# Side chain by side chain: a minibinder for segregation and condensation protein B

The target is segregation and condensation protein B from Gemella.

Target sequence: MLLDEIKKIIEALLFMKGEEGLNIEYFSTFMEVEPHEAENMLNIFCEEYNNANNSLIIKKFGTTYKMLLRDEMAEVIKKAVISKNLVKLSKASLETLAIIAYNQPITKVQIDKIRGVSSDSILHSLVSKELIVSNKTLDTIGKPKLYETTDIFLDVFGLESLEQLPKSEIVTSEEINKFLQN

Starting binder sequence: SRAALEREYDAVERENQAITRTISDLRRQLAAAPPGDDDERARLRRELISAFGENLGTNRQLLELRIEIQLS

The two are predicted to dock like this:
Amino acid sequence: MLLDEIKKIIEALLFMKGEEGLNIEYFSTFMEVEPHEAENMLNIFCEEYNNANNSLIIKKFGTTYKMLLRDEMAEVIKKAVISKNLVKLSKASLETLAIIAYNQPITKVQIDKIRGVSSDSILHSLVSKELIVSNKTLDTIGKPKLYETTDIFLDVFGLESLEQLPKSEIVTSEEINKFLQN
Amino acid sequence: SRAALEREYDAVERENQAITRTISDLRRQLAAAPPGDDDERARLRRELISAFGENLGTNRQLLELRIEIQLS
């Protein structure tokens, strides 16, 4: 009876605390029990919870317990969520992403010169999909935004790093310098 | 079906490999192009960018198919 209620409380606190986790001292204060008793309760709960066939696991990091996806479920869910959350990308979007991936950090003006057409709507769409970011600016007149790919870009295309793209220097240092003129 | 998905995966993988060979050929042509032939170099650069975009597209397709096969 009290054990089942305690289990529900621990589960709810682990869920609510998320990435911060459930600290032993916090739980001790919450339950009004000694820290060693609080730790014993958490250890018993974690052993029982982790032995069940759940998609989640509880791991201890020092004095804090965190509810996490099991490794095998994290990969499956990550792939499924990434696949469902991304709409098909147009040929122009894929080409623009390639330009950024190989020439980053790069400005819109430089991208437009390489493409021969304006990239305004494509860049806004790619930023909204979190495939690129524009957190930096070039230290020149106008402070134009610099675009770079994100970790989400790598995940969407099944890459561990940019090095897994075909090994090629698509744009040489000479060509980059040529685009930087004007 | 799972078998149909696996056949589609193999076909896309072959396409991805063919695109990789195309990228290699275009890179060699760009490296060999005369420095003063701006029109030829611009053409090769456009084709190379297009091929990289296609490579990204087939990488995405392969990821999607792996997930579908895994869930079937």

All structures and binding outcomes here are computed predictions, with nothing measured in the lab.

## 1. What do leucine in place of Gly53 and histidine in place of Arg60 do?

Together, these edits in the binder's second helix weaken the modelled interaction, so the starting design remains the current lead. Gly53 sits close to the target's Leu94, Glu95 and Ala98, while Arg60 hydrogen-bonds to the backbone of target Ser83 and rests against Leu86 and Phe157. The variant cannot be placed reliably. Leucine may crowd a tight spot, but the effects of the two edits cannot be separated.

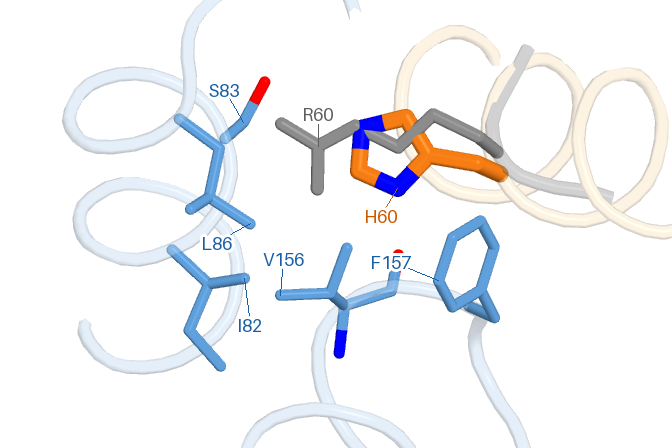
Histidine in place of Arg60, overlaid on the earlier pose near target Ser83, Leu86 and Phe157, with the old side chain gray, the new one orange and target residues blue. These views use one predicted model apiece and draw its polar contacts as dashes; only those that persist from model to model count as bonds in the text.

## 2. How does tryptophan fare in place of Gly57?

It is predicted to be neutral and is not kept. Gly57, in the second helix, only brushes target Leu94, whereas tryptophan lies against both Leu94 and Lys88. The binder's Gln70 also reaches target Val76, and its Arg60 trades packing with target Leu86 for Ser83. The added contact brings no evident benefit.

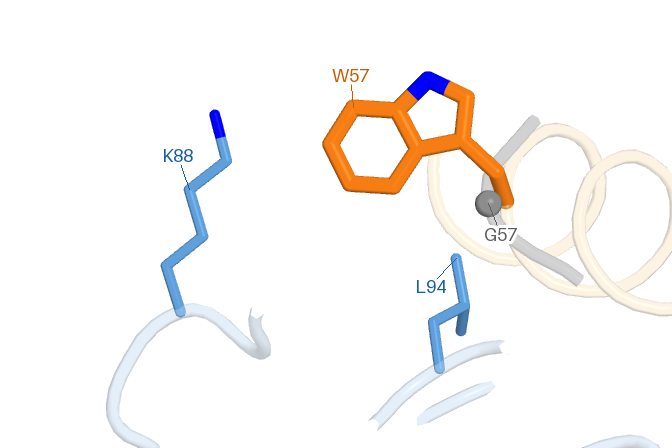
Tryptophan in place of Gly57, with target Lys88 and Leu94.

## 3. What happens with isoleucine in place of Asn59?

Predicted affinity decreases, so asparagine stays. From the second helix, Asn59 lightly touches the target's Phe157, Leu159 and Leu165. Such hydrophobic neighbours might seem to suit isoleucine, but the variant has no dependable pose, leaving the cause unclear.

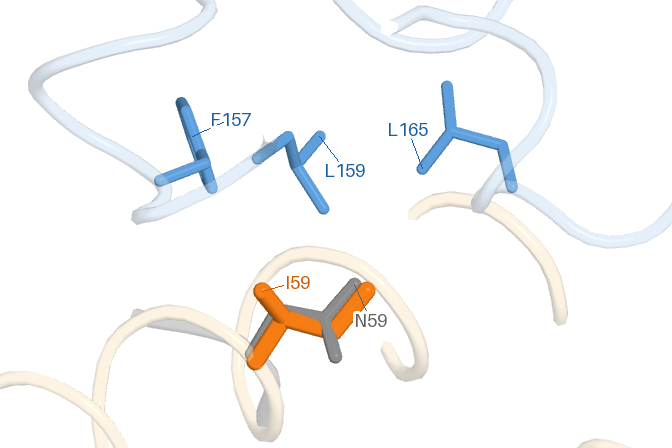
Isoleucine in place of Asn59, with target Phe157, Leu159 and Leu165.

## 4. What does arginine do in place of Ile23?

This variant is predicted to bind far more weakly and is dropped. Ile23, in the first helix, sits against the ring of Pro166 in a target loop. The variant's placement is uncertain, but a long, charged side chain is plausibly a poor partner for that small nonpolar surface.

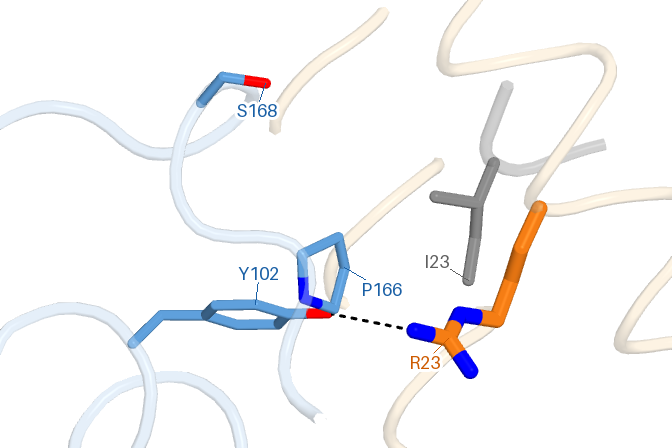
Arginine in place of Ile23, with target Tyr102, Pro166 and Ser168.

## 5. What about leucine in place of Thr20?

The modelled interaction gets stronger, and the variant becomes the current lead. Both side chains only graze target Pro166, so the contacts do not explain the gain. Leucine favors helices more than threonine does and may steady the binder's first helix.

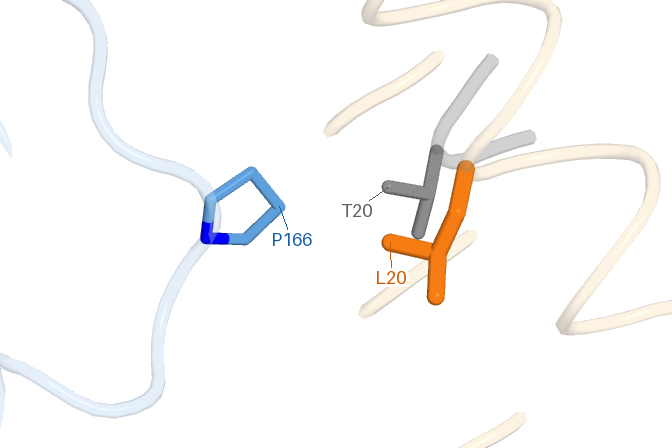
Leucine in place of Thr20, beside target Pro166.

## 6. How does glutamate fare in place of Ile67?

Predicted affinity holds roughly level, and isoleucine is retained. In the current lead, Ile67 only skims target Lys79 from late in the second helix. Glutamate finds no lasting partner despite that nearby positive charge, and the binder's Leu63 loses its contact with target Val156.

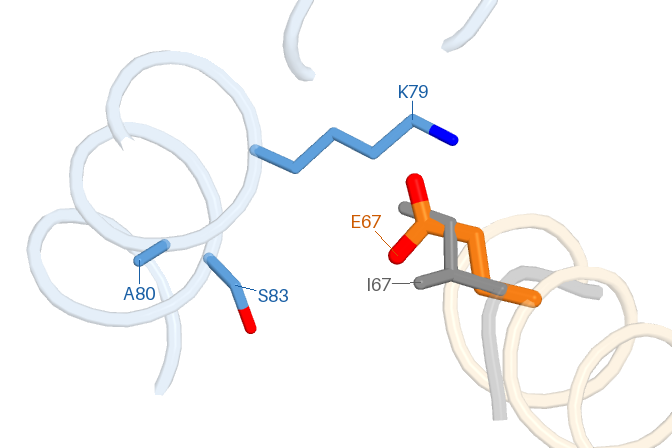
Glutamate in place of Ile67, with target Lys79, Ala80 and Ser83.

## 7. What follows from alanine in place of Leu63?

The edit is expected to enhance affinity and joins Leu20 in the current lead. Leu63, in the second helix, leans on target Val156, while alanine lightly touches the target's stretch from Asp155 to Gly158. The binder's Arg60 also loses contact with target Leu86. A small, helix-friendly side chain may let the surfaces settle together more comfortably.

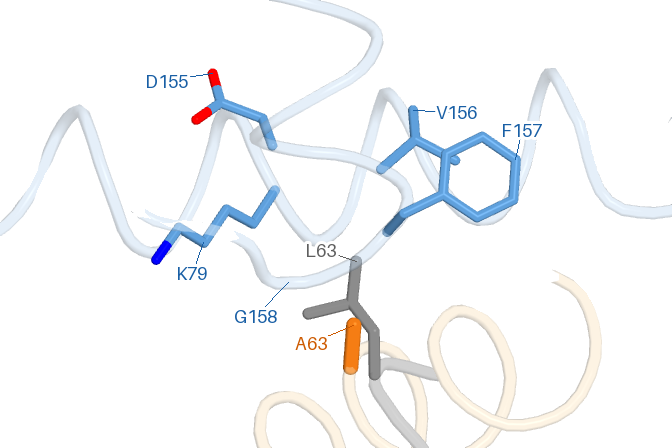
Alanine in place of Leu63, with target Lys79 and Asp155 through Gly158.

## 8. What happens with methionine in place of Ile23?

Predicted affinity decreases sharply, and the current lead stands. Methionine still meets target Pro166, but the binder's Leu20, by now resting on that proline, loses its hold. Elsewhere, binder Arg60 reaches target Val87 and binder Glu68 forms a salt bridge with target Lys84. The longer, more flexible side chain may disturb the fit against the loop.

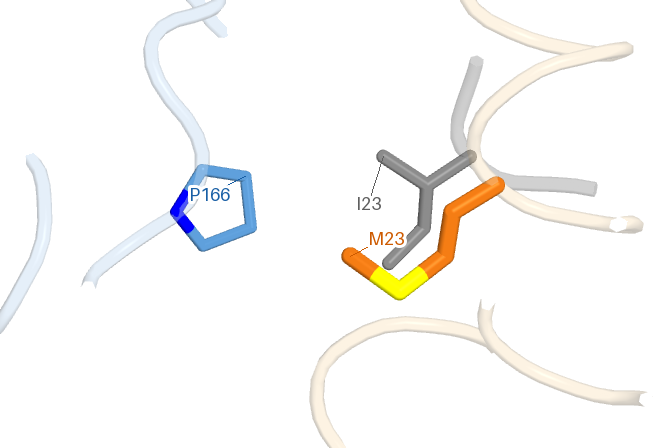
Methionine in place of Ile23, beside target Pro166.

## 9. How does phenylalanine fare in place of Ile23?

It is predicted to be strongly deleterious, so isoleucine stays. The ring keeps the contact with target Pro166 and adds Ser168, while the binder's Phe52 and Asn55 gain contacts with target Ala98 and Pro166, respectively. Shape seems to matter more here than hydrophobicity or extra contact.

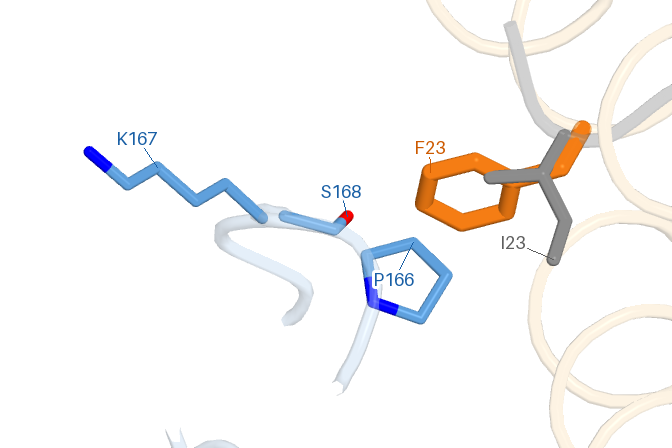
Phenylalanine in place of Ile23, with target Pro166, Lys167 and Ser168.

## 10. What does valine do in place of Ile23?

The modelled interaction is about as strong as before, and the current lead is unchanged. Valine preserves the contact with target Pro166, although the binder's Leu20 loses its own. Like isoleucine, valine is compact and branches at the beta carbon, which suggests that this is the shape the position prefers.

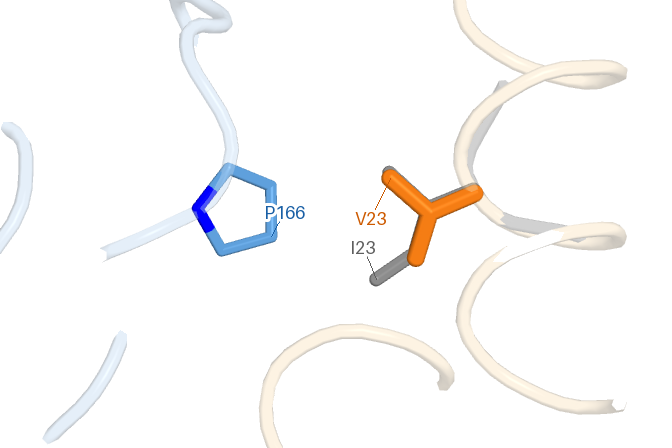
Valine in place of Ile23, beside target Pro166.

## 11. What about arginine in place of Ile49?

The edit is predicted to be neutral and is set aside. Ile49, in the second helix, nestles among the target's Glu95, Ile99 and Ile170. Arginine instead meets target Ile99 and Ile114, and binder Asn55 picks up target Pro166. Arginine's hydrocarbon stem may replace enough of the nonpolar packing to break even.

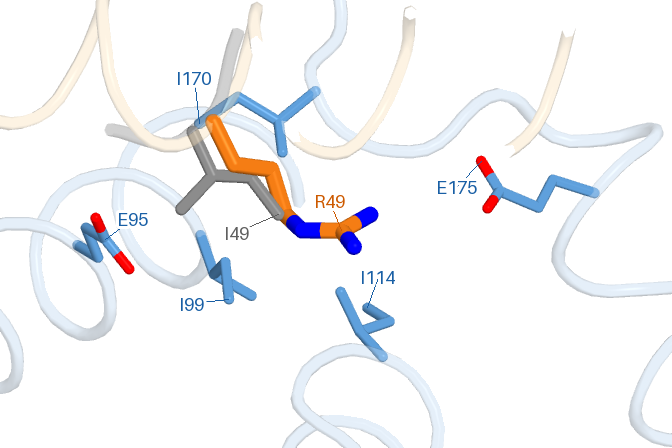
Arginine in place of Ile49, with target Glu95, Ile99, Ile114, Ile170 and Glu175.

## 12. What follows from valine in place of Gly57?

The modelled interaction gets much weaker, so glycine remains. Valine makes fuller contact with target Leu94, but binder Leu56 loses target Leu97, and binder Ile67 loses target Ala80. Since tryptophan is tolerated, size alone is an unlikely cause. Branching next to the backbone may strain the helix or shift its seating.

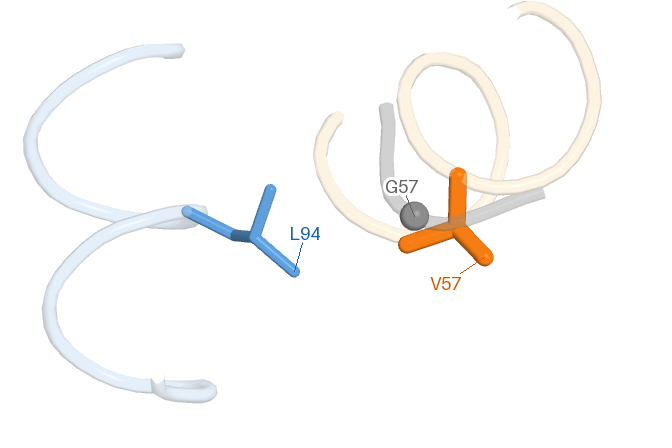
Valine in place of Gly57, beside target Leu94.

## 13. What happens with glycine in place of Arg60?

The design is predicted to bind far more tightly and becomes the current lead. Arg60 lies against target Val156 and Phe157, whereas glycine makes only glancing contact with these and with Ile82 and Leu86. Farther along the second helix, Ile67 exchanges target Ala80 for Lys78, and binder Glu68 gains packing and a salt bridge with target Lys79. Removing the long side chain may let this end of the helix seat better.

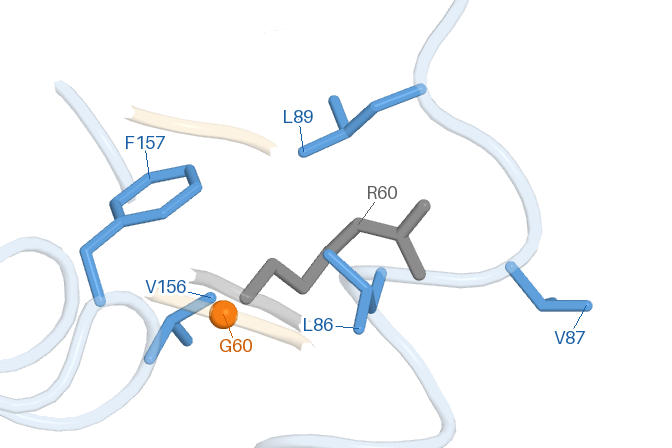
Glycine in place of Arg60, with target Leu86, Val87, Leu89, Val156 and Phe157.

## 14. How does methionine fare in place of Gly57?

Little change in affinity is expected, and the edit is not carried forward. Methionine settles against target Leu86 and Leu94, which glycine hardly reaches. Like tryptophan, it lacks a beta branch, consistent with the idea that this position tolerates bulk farther from the backbone.

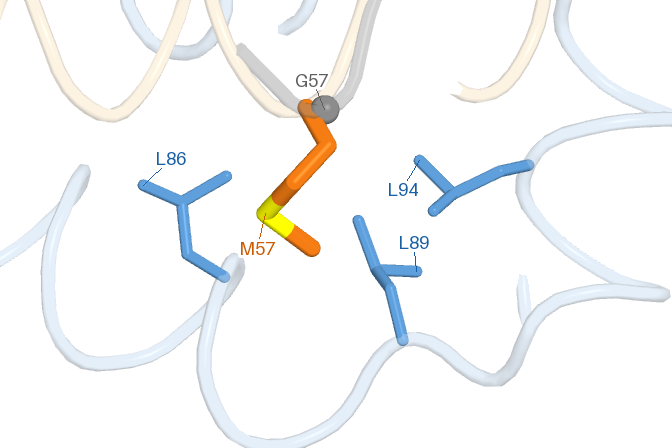
Methionine in place of Gly57, with target Leu86, Leu89 and Leu94.

## 15. What do valine in place of Ile49 and leucine in place of Phe52 do?

Predicted affinity increases, and both second-helix edits enter the current lead. Val49 keeps the contacts with target Glu95, Ile99 and Ile170. Leu52 retains target Tyr102, Ser168 and Ile170 but gives up Pro166. Meanwhile, binder Ile23 regains contact with that proline, and binder Arg45 reaches target Ile114 and Ile170. Smaller hydrophobic side chains may allow a snugger fit, though neither edit can be credited alone.

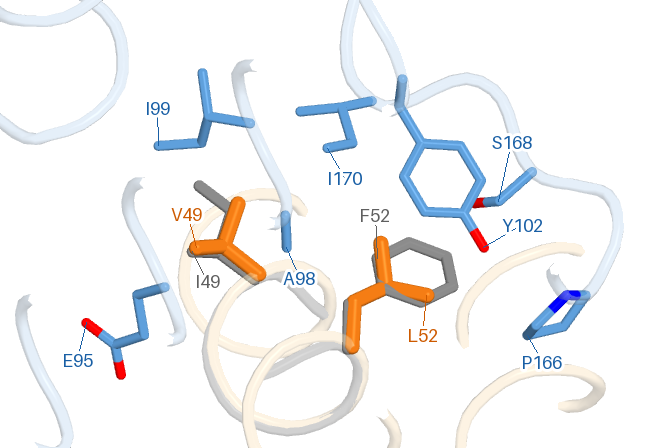
Valine in place of Ile49 and leucine in place of Phe52, with target residues including Glu95, Ile99, Tyr102, Pro166 and Ile170.

## 16. What does phenylalanine do in place of Glu68?

It is predicted to be neutral, so glutamate stays. Near the end of the second helix, the ring still lies against target Lys79 but cannot form glutamate's salt bridge, and binder Leu71 loses target Val76. That bridge appears dispensable, perhaps because packing along the lysine's stem compensates.

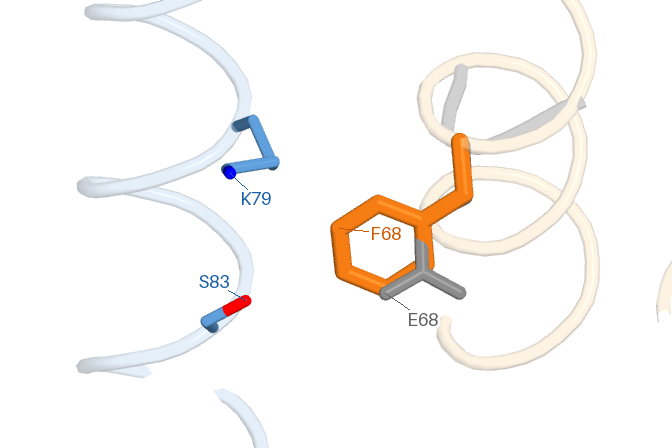
Phenylalanine in place of Glu68, with target Lys79 and Ser83.

## What does this target want from a binder?

The best design in the series comes from trial 15 and carries Leu20, Val49, Leu52, Gly60 and Ala63. It is predicted to bind far more tightly than the start, with a confidently modelled interface.

Final binder sequence: SRAALEREYDAVERENQAILRTISDLRRQLAAAPPGDDDERARLRRELVSALGENLGTNGQLAELRIEIQLS

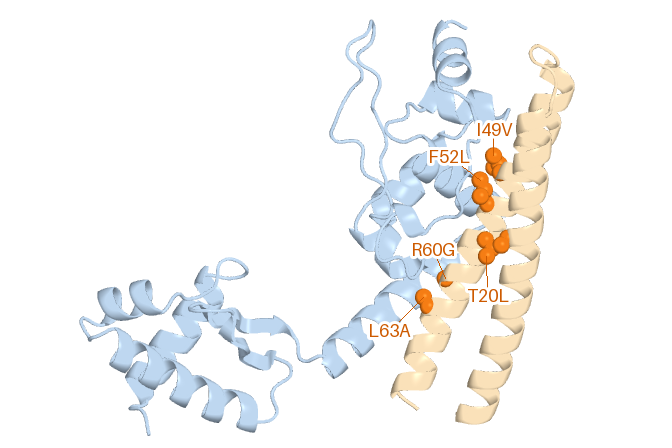
The whole final complex, with the target pale blue, the binder pale orange and side chains that differ from the start as orange spheres.

The predictions favor moderately sized hydrophobic side chains at the heart of the interface. On the binder's first helix, Leu20 and Ile23 cover target Pro166, with isoleucine or valine preferred at position 23. On the second, Val49 and Leu52 meet the target surface around Ile99, Tyr102 and Ile170. Binder Leu56, never edited, contacts target Leu97, Ala98, Phe153 and Phe157.

Opposite target Val156 and Phe157, the predictions favor small binder residues, glycine at 60 and alanine at 63, with asparagine retained at 59. Toward the edges, binder Arg41 and Arg45 form salt bridges with target Glu175, and binder Glu64 hydrogen-bonds to target Ser83, though no trial tests these. Binder positions 67 and 68 appear more forgiving.

The edits to avoid, by these predictions, are arginine, methionine or phenylalanine at 23, valine at 57, isoleucine at 59, and leucine at 53 paired with histidine at 60. Added contact alone is a poor guide here, as most of the predicted gains come with smaller side chains.